The starting design was a 63-residue minibinder that lay with its second and third helices against the thiamine biosynthesis protein ThiJ from Paracoccus.

Target sequence: MPDTALKPVMILFLDRFADWETPLISGIGGDFYGLTVRHVTPGGGAIRSMGGLSVTGLEDAVPREDEVIVLCGGESWTRDQAPELGEMLRAAHGRGQTVAGICAATLALGRAGLLDGREHTSNGLDFLRHWLPGYAATGHYRDVPHAVADGGIITAPGTAPVTFAAEVLRAAGLPPDKLDEFLAIASAEVRR

Starting binder sequence: MKFEEAKKLDSEGIFLALMFYWAYSYRNGDDGLRDPDGDYITPEEVSELYELQDRLLREREAQ

Structure prediction before any mutation:
């Protein structure tokens, strides 16, 4: 069997990020499956979570060419002052890197033009229509409670961190049997 | 959460309420948004919450 390492992951946060959305990637992905994760924010430095955590020492949001790029959600993506990431995201996707956005971070993918012609989801169709001027990709919107992956783009509602993490891990190269294991572990609490 | 209660939240609270209305509606197999009791949230009410969220966020930034 060829030695195949997982692709690293860059997780990008804005101030007031949604705490619950990405920890399965960094925590279980990192500790249990050996995933290398960088945590970044535009401009680097310090931010706070929606849940009141203070996070310091974040790197600037400059992706490496081998990384899966993950955008954590939170209300800050709805602000007029949300960072302009279109050029960075398009360049990474054009190089063949997967770009993933959850919750309001799907707005950044929409602003970058990365939702056009690709199956995608978000916090509901009305959410995209309200916050994303010129959104016309409704024929490719999937109204589902889980992550959607198409064409190197992963999207999810903020209520689906488990399947979002699974799609990111798949994009990083985690094999199907380990993905099945992850999903079984992460969903066991709510199964009946 | 009822629409009238959601209107009293701060911008992040309204942001979360809207996400949860969508999630509740999916669970119910719905042709519209619902609160946890299964009562519909009208398109006009949804639009009002989005506009309120935006206004509250702008007011916070202006301080």
């Amino acid at each position: 069997m060829p030695d195949t390492a997982l692709k690293p992951v860059m997780i990008l946060f804005l101030d007031r990020f949604a705490d619950w959305e990405t920890p399965l990637i960094s925590g279980i992905g990192g500790d249990f499956y050996g995933l290398t994760v960088r945590h970044v924010t535009p401009g680097g430095g310090a931010i706070r979570s929606m849940g009141g955590l203070s996070v310091t020492g974040l790197e600037d949001a400059v992706p490496r060419e081998d990384e899966v790029i993950v955008l954590c959600g939170g209300e800050s993506w709805t602000r007029d002052q949300a960072p302009e990431l279109g050029e960075m995201l398009r360049a990474a996707h054009g190089r063949g890197q997967t770009v993933a956005g959850i919750c309001a971070a799907t707005l950044a993918l929409g602003r970058a033009g990365l939702l056009d012609g690709r199956e995608h989801t978000s916090n509901g169709l009305d959410f995209l229509r309200h916050w994303l001027p010129g959104y016309a990709a409704t024929g490719h919107y999937r109204d589902v409670p889980h992550a959607v992956a198409d064409g190197g783009i992963i999207t999810a509602p903020g209520t689906a961190p488990v399947t979002f993490a699974a799609e990111v891990l798949r994009a990083a190269g985690l094999p199907p049997d380990k993905l099945d294991e992850f999903l079984a572990i992460a969903s066991a609490e709510v199964r009946r | 959460m009822k629409f009238e209660e959601a209107k009293k939240l701060d911008s992040e609270g309204i942001f979360l309420a809207l996400m949860f209305y969508w999630a509740y509606s999916y669970r119910n197999g719905d042709d519209g948004l619902r609160d946890p009791d299964g009562d519909y949230i009208t398109p006009e009410e949804v639009s009002e919450l989005y506009e309120l969220q935006d206004r509250l966020l702008r007011e916070r930034e202006a301080q």

Helix 2 set Phe15, Leu16, Met19 and Trp22 against a surface made largely of target loops. Helix 3 covered the target's His130 and Trp131, then formed salt bridges with its Glu75, Arg79 and Asp80. All structures and binding changes described here were computed, and none was confirmed by measurement.

In the first variant, Met19Ser appeared to compromise predicted binding relative to the start. The methionine had rested against the target's Asn123, Gly158 and Thr159, and serine was probably too short and polar to fill that space. The variant could not be placed reliably, and the start remained the running best.

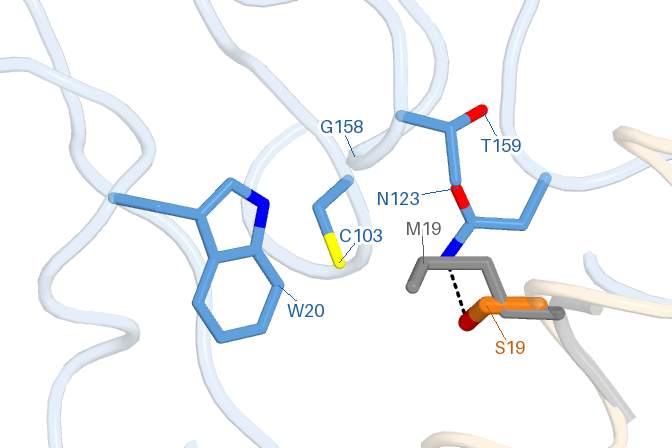
Met19Ser near target Asn123, Gly158 and Thr159, with the old side chain gray, the new one orange and target residues blue. In every panel, a dashed line is a polar contact in that particular model; the text counts only contacts that most of the models share.

Modelled binding with Phe15Ser/Met19Ser worsened. Along with the methionine, this pair removed a ring that had nestled among the target's Gly74, Glu75, Cys103, Ala104 and Phe127. Lost nonpolar packing was the likely cause, though the pose was uncertain and the share due to Phe15Ser could not be separated.

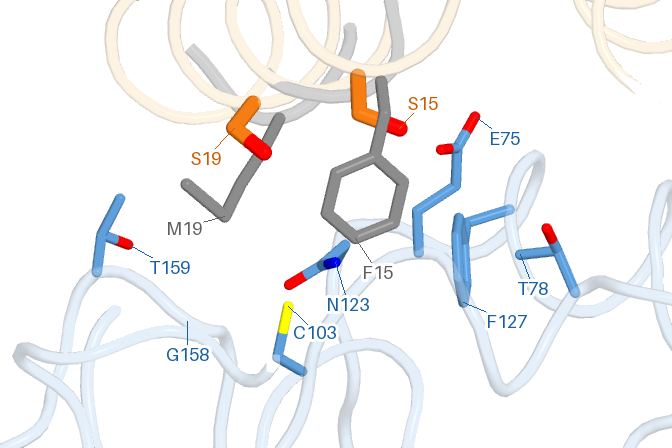
Phe15Ser/Met19Ser laid onto the earlier pose, near target Glu75, Cys103, Asn123, Phe127 and Thr159.

Bearing Phe15Arg, the binder was predicted to bind less strongly. Arginine is large and might in principle have paired with the target's Glu75, but no dependable pose emerged. Taken with the serine variant, this suggested that the site favored a nonpolar ring, and Phe15 stayed.

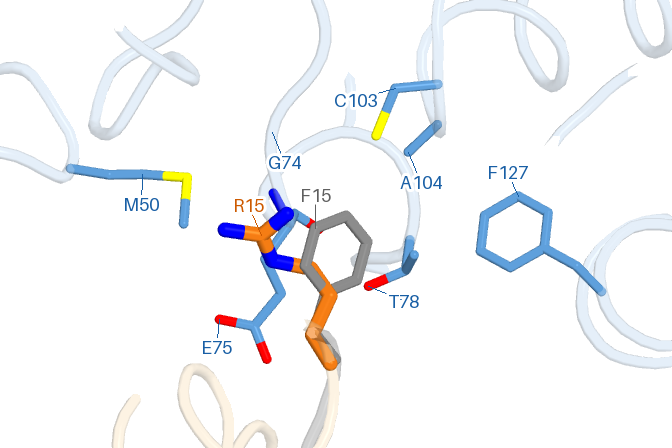
Phe15Arg laid onto the earlier pose, among target Glu75, Cys103, Ala104 and Phe127.

In the calculations, Ala23Ile/Tyr50His appeared neutral, and the pair was not kept. On helix 2, alanine had sat against the target's Thr159, whereas isoleucine only grazed it and Pro145. On helix 3, histidine preserved the packing on the target's His130 and Trp131 but lost tyrosine's hydrogen bond to the Phe127 backbone. Either both changes mattered little or they offset each other.

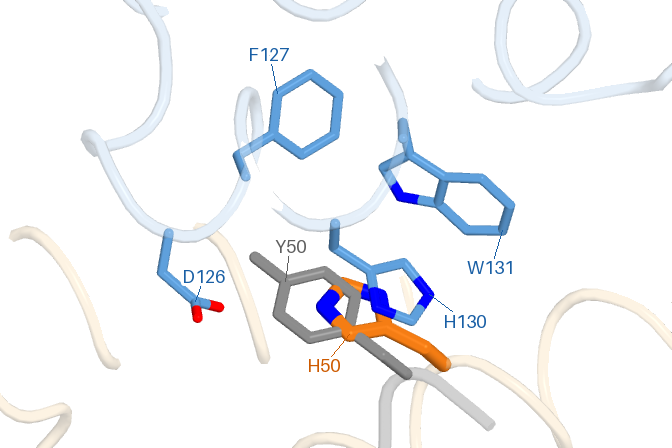
Tyr50His beside target Asp126, Phe127, His130 and Trp131.

Predicted binding with Glu51Tyr held, leaving the running best unchanged. Neither side chain at this helix 3 position made lasting contact with the target, which probably explained why trading a charge for a ring mattered so little.

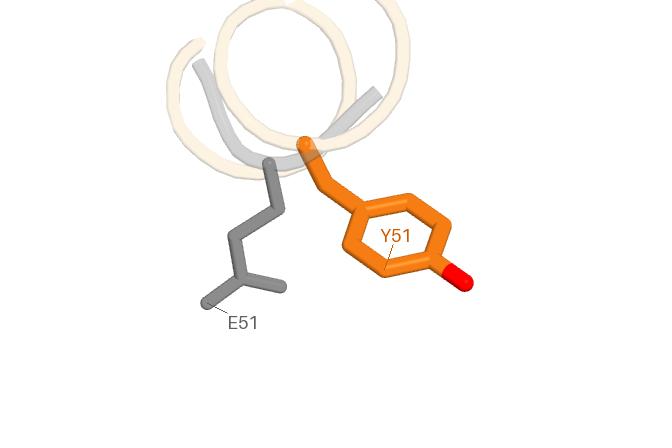
Glu51Tyr, with no target residue close enough to draw.

With Trp22Glu, the binder was predicted to bind more strongly, and this variant became the running best. Tryptophan had covered the target's Asn123, Gly124, Val144 and Pro157 and hydrogen-bonded to Asp143. Glutamate kept only the packing on Gly124 and brought a like charge near Asp143, so its own contacts did not explain the gain. The binder's Tyr26, a turn away, now hydrogen-bonded to the target's Asp143 and Val144 backbone, so removing the bulky indole may have let that neighbor settle.

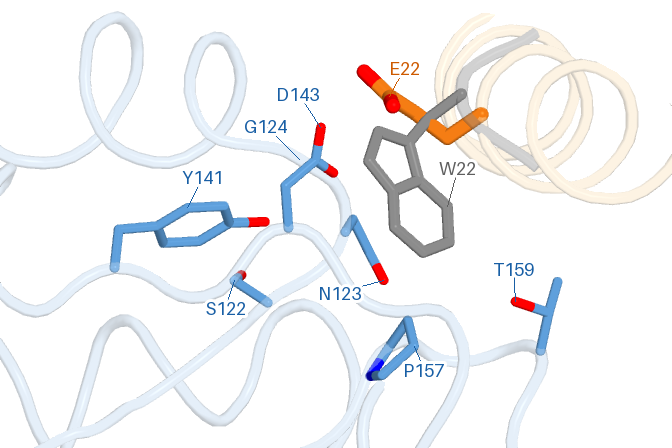
Trp22Glu near target Asn123, Gly124, Asp143 and Pro157.

On that background, Pro43Lys appeared neutral in the model and was not carried forward. Neither residue engaged the target steadily from this part of helix 3. The binder's Tyr50 regained a contact with the target's Trp131, without evident benefit.

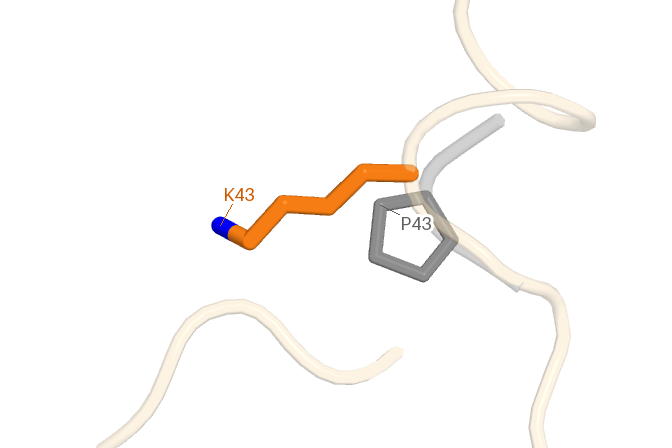
Pro43Lys, with no target residue near enough to show.

Computed binding with Glu12Lys worsened, so the glutamate stayed. From helix 2 it had formed a salt bridge with the target's Arg16, despite lying near the acidic Glu75. Lysine still touched the target's Met50 and hydrogen-bonded to its backbone, but the bridge was gone, and the binder's Phe15 lost contact with the target's Phe127. These losses plausibly outweighed the contacts gained.

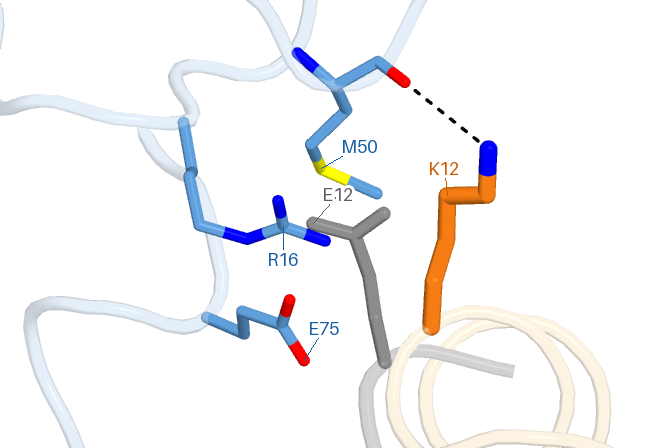
Glu12Lys with target Arg16, Met50 and Glu75.

Carrying Gln53Met, the binder was expected to bind with about the same strength, and the substitution was set aside. This helix 3 glutamine had hydrogen-bonded to the target's Glu75 and leaned on Trp131. Methionine lay against both, perhaps making up in packing for the missing bond.

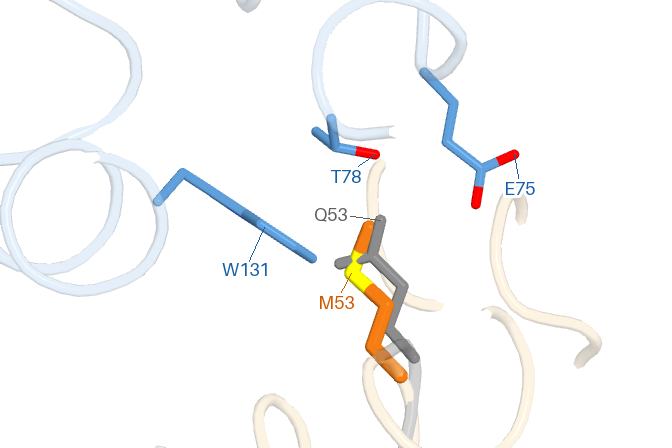
Gln53Met beside target Glu75, Thr78 and Trp131.

Met19Ser, now made in the Glu22 design, appeared to compromise predicted binding severely and was dropped. Here the methionine had reached the target's Trp20 as well as Asn123, Gly158 and Thr159, and serine again left the pose unresolved. Without the binder's Trp22, helix 2 may have depended more heavily on Met19.

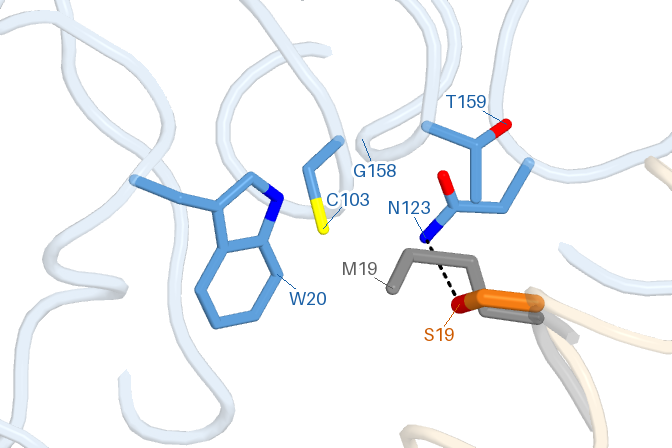
Met19Ser near target Trp20, Asn123, Gly158 and Thr159.

Modelled binding with Glu61Asp improved, and the substitution joined Trp22Glu in the running best. Near the end of helix 3, glutamate had paired with the target's Arg79 and touched Gln81, but had also come close to Asp80. The shorter aspartate retained just the Arg79 salt bridge, probably keeping the attraction while easing the repulsion.

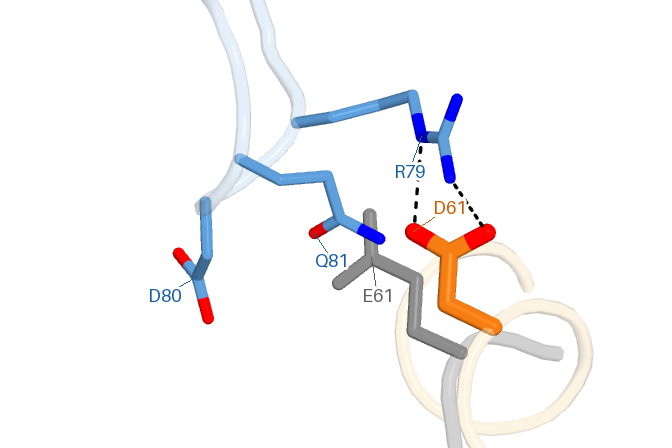
Glu61Asp next to target Arg79, Asp80 and Gln81.

With Tyr21Met, the binder's predicted affinity was essentially unchanged, and tyrosine was retained. Although on helix 2, neither side chain had a persistent partner on the target. Elsewhere, the binder's Leu57 gained contact with the target's Glu75 and the binder's Tyr50 lost its hydrogen bond, to no clear net effect.

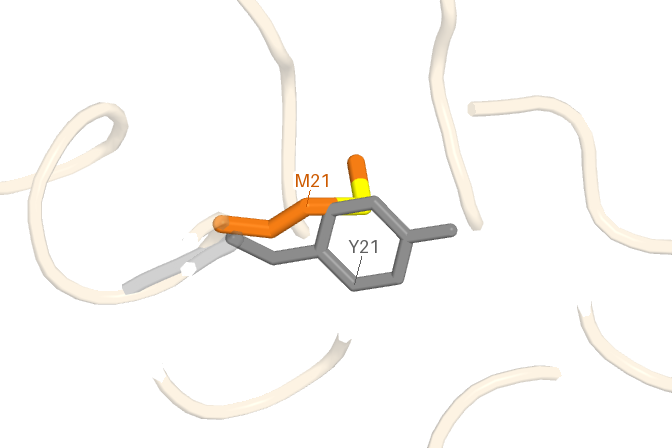
Tyr21Met, with no target residue within drawing distance.

Tyr26Arg/Asp54Glu appeared to boost computed binding, and both substitutions entered the running best. On helix 2, arginine preserved tyrosine's packing along the target's Asp143, Val144 and Pro145 and its bond to the Val144 backbone, while adding a salt bridge to Asp143. On helix 3, Glu54 hydrogen-bonded to the target's His130 and touched Trp131, just as aspartate had. The binder's Gln53 also gained a bond to the target's Thr78. The new salt bridge was an attractive explanation, but neither substitution was tested alone.

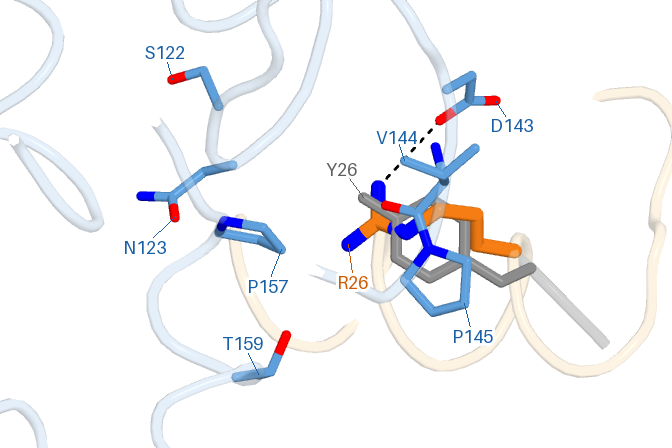
Tyr26Arg alongside target Asp143, Val144 and Pro145.

Predicted binding with Arg26Trp/Asp61Arg worsened sharply, and the running best stood. Tryptophan lay on the target's Val144, Pro145 and Pro157 but offered Asp143 only a hydrogen bond in place of the salt bridge. Arg61 touched the target's Gln81 and gave up the pairing with Arg79, while the binder's Arg58 lost its bridge to the target's Asp80. Losing complementary charges on both helices probably did the damage, though each substitution's share was unknown.

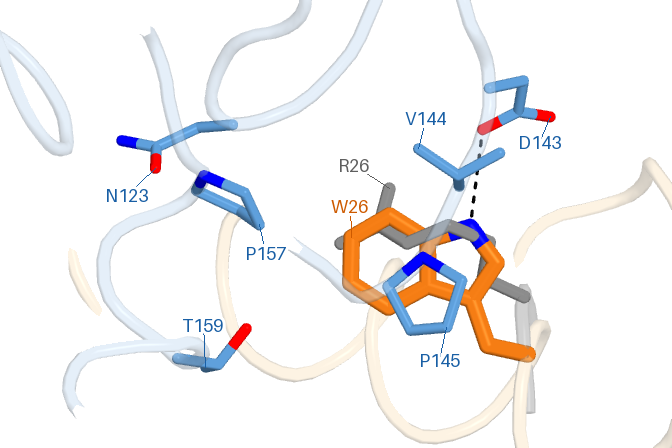
Arg26Trp near target Asp143, Val144, Pro145 and Pro157.

Bearing Glu22His/Pro36Ala, the binder was predicted to bind about as strongly as before, and the pair was not adopted. Like glutamate, histidine rested on the target's Asn123 and Gly124, but it replaced the like-charge approaches to Asp126 and Asp143 with a hydrogen bond to Asp126. Position 36, in a binder loop, had no stable target contact either way. The contacts did not explain why this seemingly friendlier chemistry brought no gain.

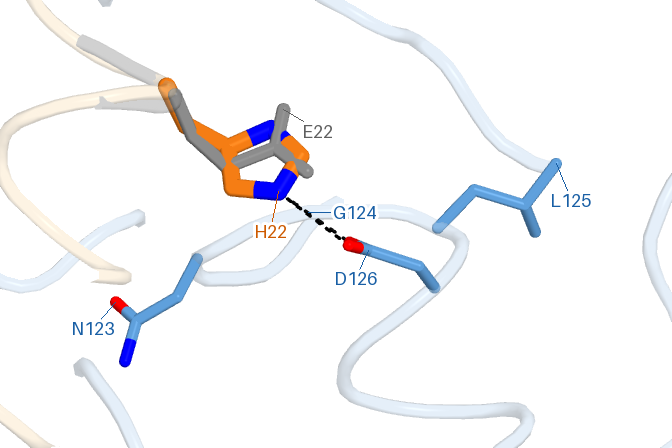
Glu22His beside target Asn123, Gly124 and Asp126.

The best design overall carried Trp22Glu/Tyr26Arg/Asp54Glu/Glu61Asp. It was predicted to bind far better than the start, with a confidently modelled interface.

Final binder sequence: MKFEEAKKLDSEGIFLALMFYEAYSRRNGDDGLRDPDGDYITPEEVSELYELQERLLRERDAQ

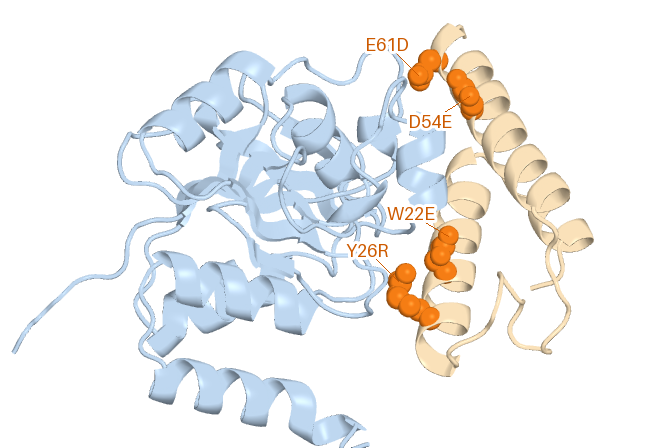
The final complex, with the target pale blue, the binder pale orange and side chains that differ from the start as orange spheres.

Against this target, the predictions favored large nonpolar side chains at the center of helix 2: Phe15 against the target's Cys103, Ala104 and Phe127, and Met19 against its Trp20, Asn123, Gly158 and Thr159. Around these they favored complementary charges, with an acid at binder position 12 facing the target's Arg16 and a short acid at 61 facing its Arg79. Arginine at 26, facing the target's Asp143, was favored in combination with Glu54. Position 22 did better with a side chain smaller than tryptophan, while positions 50, 53 and 54 accepted alternatives that kept contact with the target's His130 or Trp131. The changes to avoid were serine at 19, serine or arginine at 15, lysine at 12, and the combined loss of the salt bridges from 26 and 61.